# Substitutions in a minibinder against an Actinomycetota methyltransferase domain protein

The target was a methyltransferase type 11 domain-containing protein from Actinomycetota.

Target sequence: MPIDFHAKRNARTYVGREAHSSWTTAMTALVNPEGLDVVDVGCGGGIYSQQWARLGASSVVALDWSESILESARDAVGDDPRISFRIGTADATGLPDASCDLVFARALVHHLDDLAGFMREAARILRTGGWLIVQDRTMEDVAEPGSRTNPRGYFFEVHPQLLRVEQGRRPETQVVLGAMTGAGFNATDVFSLHETRRHYEEREEYLEEIRNRVGRSILHDLDEDQLAELVDRLRQELPETNLTETDRWTVWAGQKA

Starting design: REEAIRRLEKMSRHLDELAEALAKAFEDWKKGGKEAEEEFGFWVRQYSRHLREFIEAAEEALK

The 63-residue binder lay with two helices against a target helix, the loop after it and neighbouring strands. On its first helix, K10 formed a salt bridge with target E34, H14 hydrogen-bonded to target T28, and L18 rested on target A29.

On the second helix, F42 packed against target L30, D189 and F191, and W43 covered target T25, A26 and A29. Binder Q46, R49 and H50 gathered around target A29, while E35, E39 and R45 made polar contacts with target R248, H194 and D189, respectively.

All structures and outcomes here were computed, and none was measured at the bench. Each mutant was built from the reference, the best design up to that point.

## 1. E17I and E39F

With E17I and E39F, predicted affinity increased. Binder E17 had grazed target T25, and E39 had touched target S192 and hydrogen-bonded to H194. Neither hydrophobic replacement made a lasting contact.

The binder shifted instead. K10 and H14 found the backbone of target E34 and T28, respectively, and H14 traded its packing on T28 for N32, while F42 left target L30. The new seating may explain the gain, but neither substitution could be credited alone. This mutant became the reference.

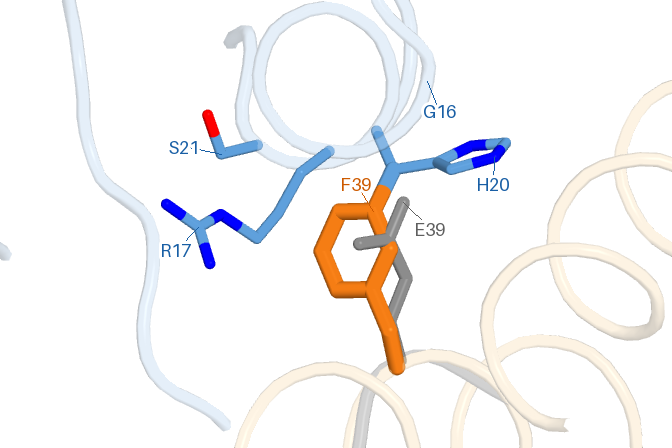
E39F near target G16, R17, H20 and S21, with the old binder laid onto the new pose; close-ups show old side chains in gray, new ones in orange and target residues in blue. Here and below, any dashes link polar atoms that lie close in one sampled model; the text goes by what most predictions agree on, which may be fewer bonds.

## 2. H14Y

Versus the reference, H14Y was predicted to bind worse. The histidine had bonded to the backbone of target T28 and leaned on N32. Tyrosine kept these contacts and reached target F5 and V31 too. However, binder L18 lost target A29, and H50 lost its contacts with target L30 and V31. The larger ring seemed to gain at its neighbours' expense.

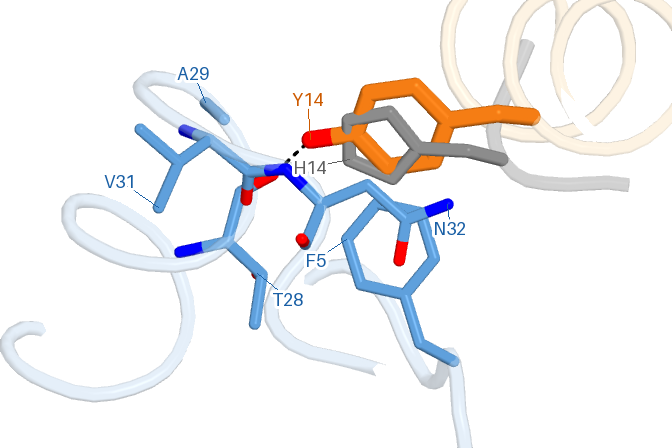
H14Y with target F5, T28, A29, V31 and N32.

## 3. H50K

The H50K mutant's predicted affinity sank far below the reference. Binder H50 had hydrogen-bonded to the backbone of target A29 and L30 and packed against V31. With lysine, no reliable binding mode emerged, suggesting that a flexible amine could not replace a compact polar ring here.

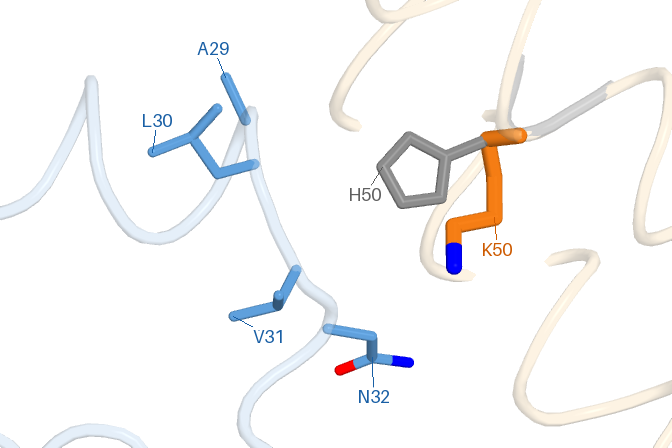
H50K laid onto the earlier pose, with target A29, L30, V31 and N32.

## 4. K10H

K10H gave a worse binder in the prediction. Lysine had lain along target E34 and bonded to its backbone. Histidine still touched and hydrogen-bonded to E34, though no longer through the backbone. Lysine's reach or positive charge probably suited this acidic spot better.

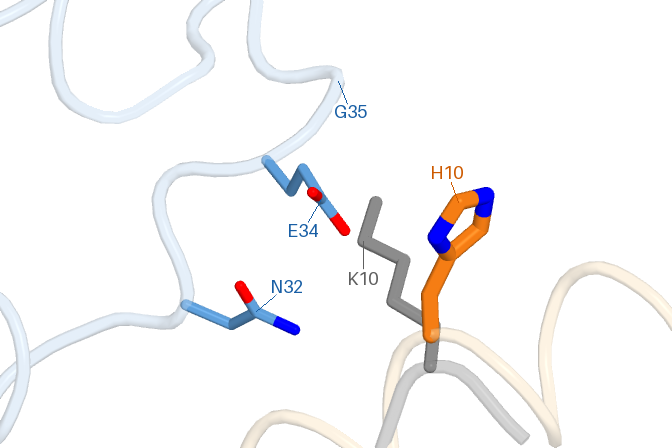
K10H with target N32, E34 and G35.

## 5. K24S and R49E

What K24S and R49E did was sharply reduce predicted binding, leaving the binder's placement uncertain. Binder K24 had no regular target partner, whereas R49 had bonded to the backbone of target L30 and packed against W131. Glutamate cannot donate that hydrogen bond, making R49E the likelier cause, although it was not tested alone.

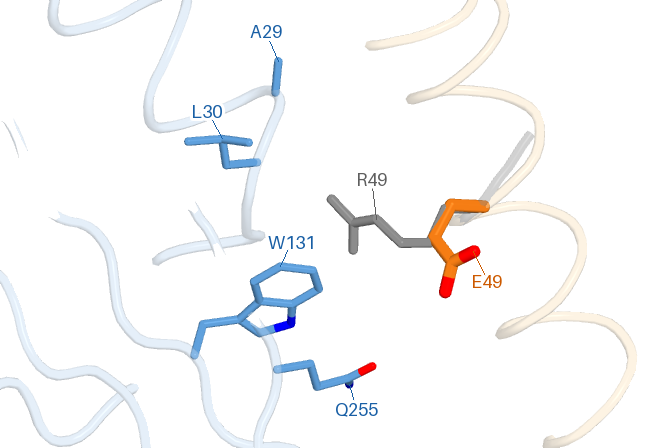
R49E laid onto the earlier pose, with target A29, L30, W131 and Q255.

## 6. L18I

With L18I in place, the binder was predicted to underperform the reference. Leucine had sat against target A29, which isoleucine only brushed, and binder H50 lost its bond to the backbone of target L30. Branching nearer the main chain apparently fitted this surface less well.

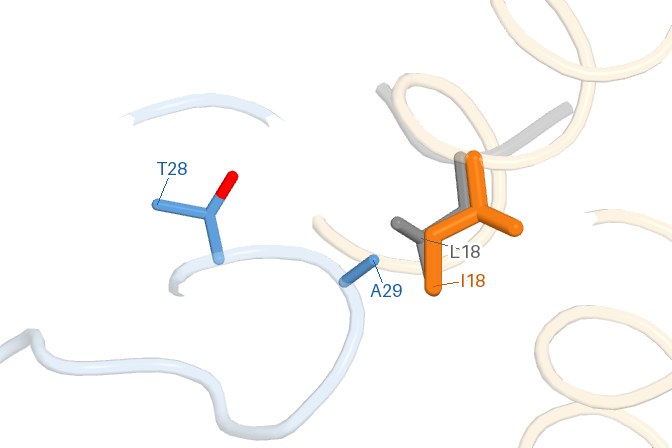
L18I with target T28 and A29.

## 7. R13E

On introducing R13E, expected affinity decreased. Binder R13 had formed a salt bridge with target E34, while glutamate found no stable partner. The binder shifted and its H50 left target V31. Replacing attraction with like charges plausibly explained the decline.

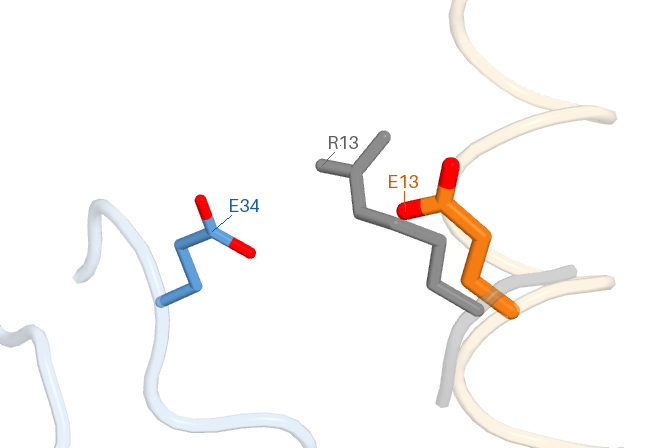
R13E with target E34.

## 8. F42I

Versus the reference, F42I was predicted to bind much worse. The phenylalanine had bridged target A29 in the helix and F191 in a strand. Isoleucine yielded no trustworthy complex, perhaps because spanning that gap needed a broad ring.

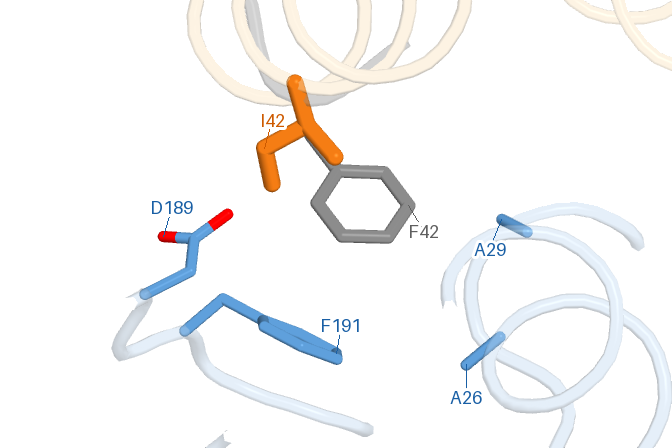
F42I laid onto the earlier pose, with target A26, A29, D189 and F191.

## 9. A25H

The A25H mutant's predicted affinity stayed about level with the reference. Binder A25 had made no consistent contact, and histidine merely skimmed target T25. The pose moved and binder F42 regained target L30, without clear benefit. The alanine was kept.

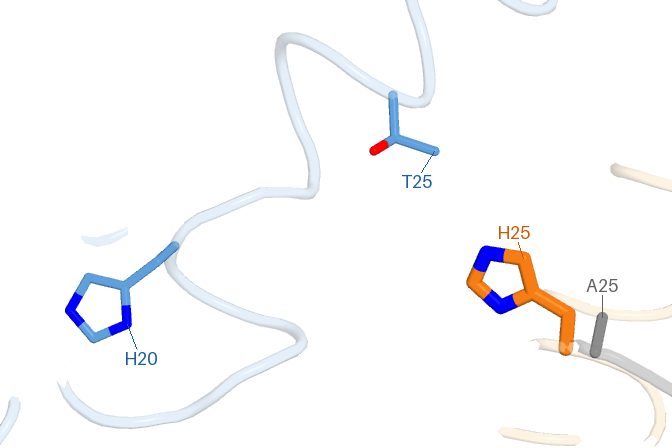
A25H with target H20 and T25.

## 10. E35P

E35P gave a better binder in the prediction. Binder E35 no longer had its original salt bridge, and proline made no steady target contact either, so contacts did not explain the gain. Proline may have steadied the start of the second helix, where it is generally well tolerated. This mutant became the reference.

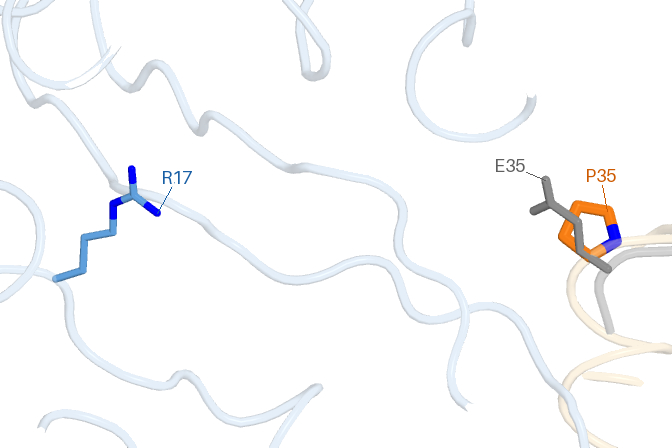
E35P with target R17.

## 11. K10T

What K10T did was greatly reduce predicted binding, and no dependable pose remained. Threonine was presumably too short to reproduce lysine's packing and backbone bond at target E34, consistent with the milder loss for histidine.

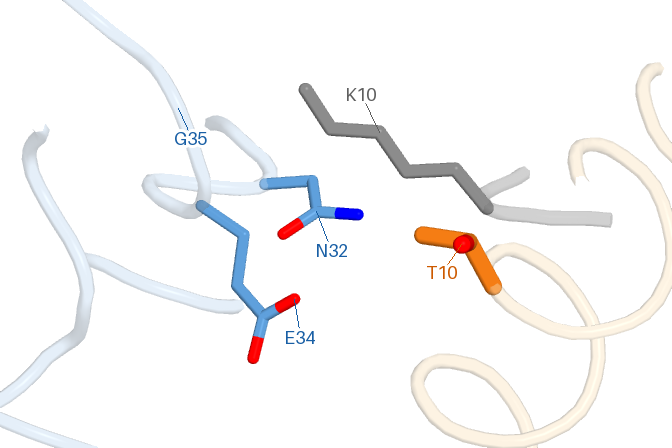
K10T with target N32, E34 and G35.

## 12. R45F and Q46K

With R45F and Q46K in place, the binder fell far short of the reference in predicted affinity and could not be placed reliably. Binder R45 had formed a salt bridge with target D189, and Q46 had hydrogen-bonded to that aspartate while touching target A29. Phenylalanine cannot pair with a charge, and lysine lacks glutamine's amide, so either substitution could have been responsible.

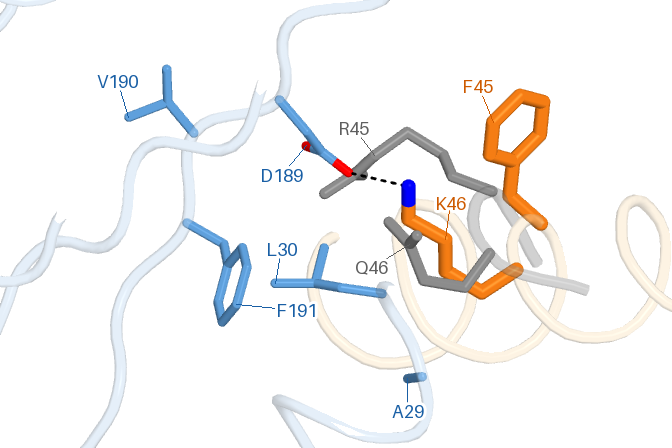
R45F and Q46K with target A29, L30, D189, V190 and F191.

## 13. K10R and Q46F

On introducing K10R and Q46F, expected affinity dropped steeply, with no convincing pose. Arginine kept the positive charge near target E34 but changed the shape of the tip. Phenylalanine could not supply Q46's hydrogen bond to target D189. Their separate effects remained unknown.

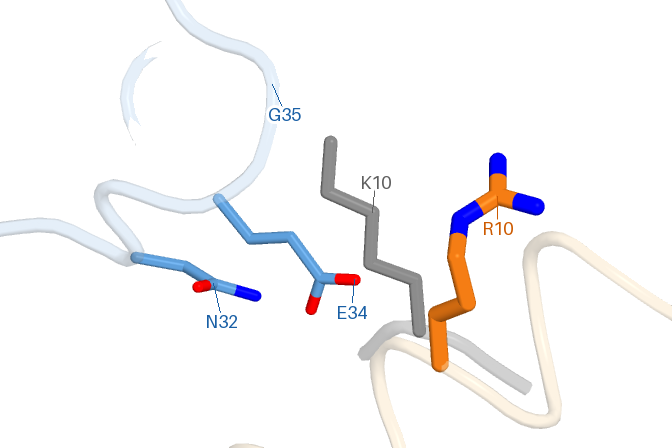
K10R laid onto the earlier pose, with target N32, E34 and G35.

## 14. K10T and R49Y

Versus the reference, K10T with R49Y was predicted to bind much worse, and its position on the target was unresolved. K10T had done as much alone. Tyrosine therefore offered no rescue, but whether it could replace arginine against target L30 and W131 stayed open.

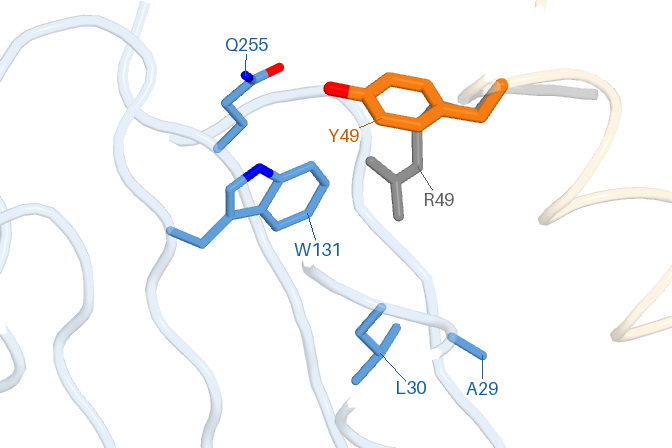
R49Y laid onto the earlier pose, with target A29, L30, W131 and Q255.

## 15. R13Y and E53A

The predicted affinity of the R13Y and E53A mutant sank far below the reference, without a well-defined complex. Tyrosine removed the charge that had paired with target E34, a likely cost given R13E. Binder E53 had no persistent target contact, though it could have supported the binder's own fold.

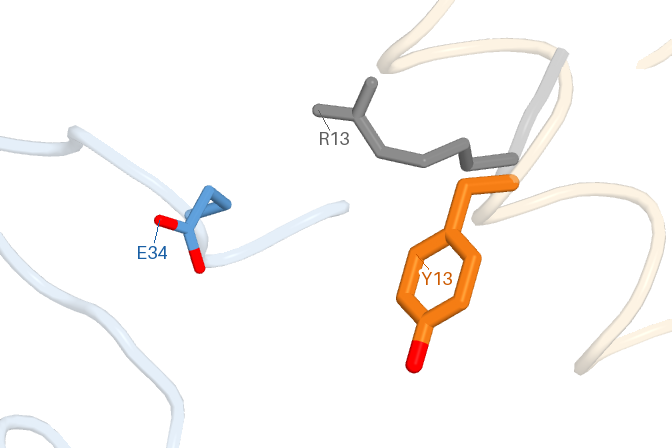
R13Y with target E34.

## 16. W43L

W43L gave a much better binder in the prediction. Tryptophan had packed against target T25 and A29, and leucine kept only T25. Binder H50 lost target V31, but P35 now reached target H194 and F39 reached T25. Trimming the bulky ring may have let this end of the helix settle closer. This mutant became the reference.

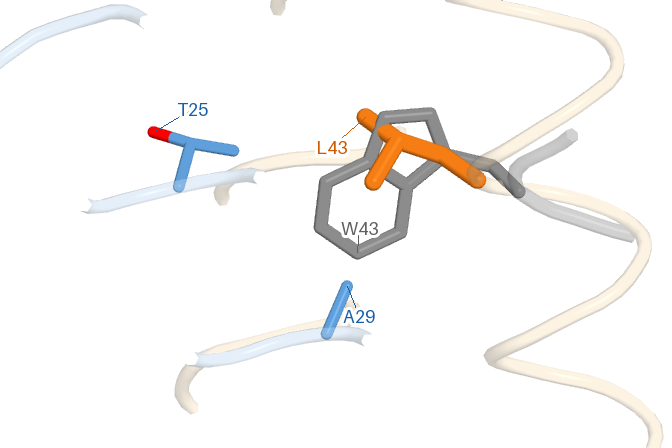
W43L with target T25 and A29.

## 17. L43S

What L43S did was reduce predicted binding. Serine lost leucine's contact with target T25, and new contacts from binder Q46 and H50 to target L30 did not compensate. Position 43 apparently needed moderate hydrophobic bulk, so leucine stayed.

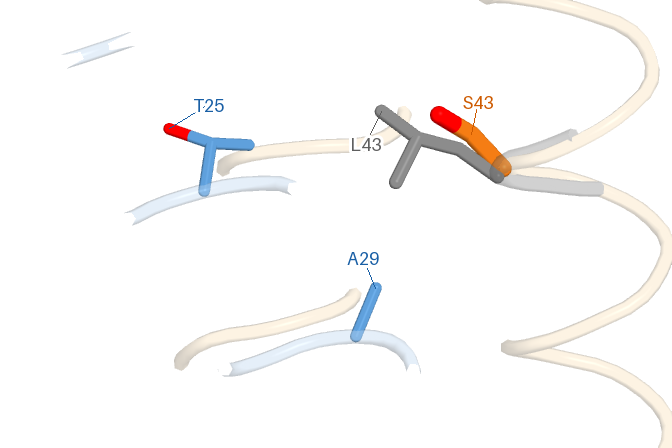
L43S with target T25 and A29.

## The resulting design

The best design overall was mutant 16, carrying E17I, E35P, E39F and W43L. Its interface was modelled with confidence, and it was predicted to bind far better than the start.

Final sequence: REEAIRRLEKMSRHLDILAEALAKAFEDWKKGGKPAEEFFGFLVRQYSRHLREFIEAAEEALK

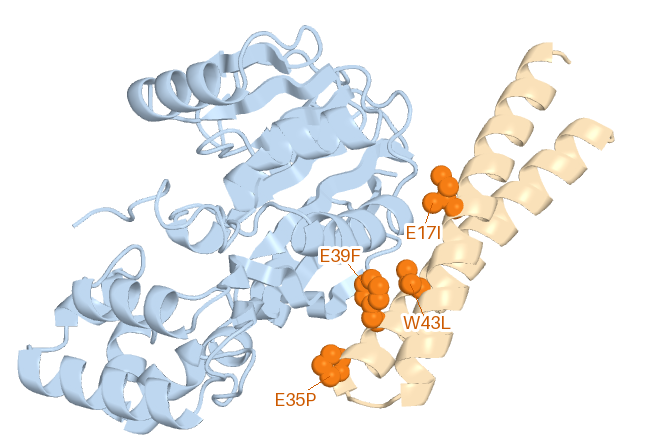
The final complex, with the target pale blue, the binder pale orange and side chains that differ from the start as orange spheres.

## What this target wants

The predictions favored a fitted hydrophobic patch over target T25 to L30. Binder F42 reached across to target F191, L18 covered T28 and A29, and L43 met T25. Binder F39 and P35 extended the packing to target A26 and H194.

Around that patch, they favored positive side chains at binder 10 and 13 for target E34, and hydrogen-bond donors for the target backbone at T28 to L30, supplied by H14, R49 and H50. Binder R45 and Q46 engaged target D189, although the evidence for these two and for R49 came only from paired substitutions.

The predictions argued against shortening K10, reversing the charge at 13, enlarging H14 to tyrosine, putting isoleucine at 18 or 42, or replacing H50 with lysine. At 43, both bulky tryptophan and small polar serine fared worse than leucine.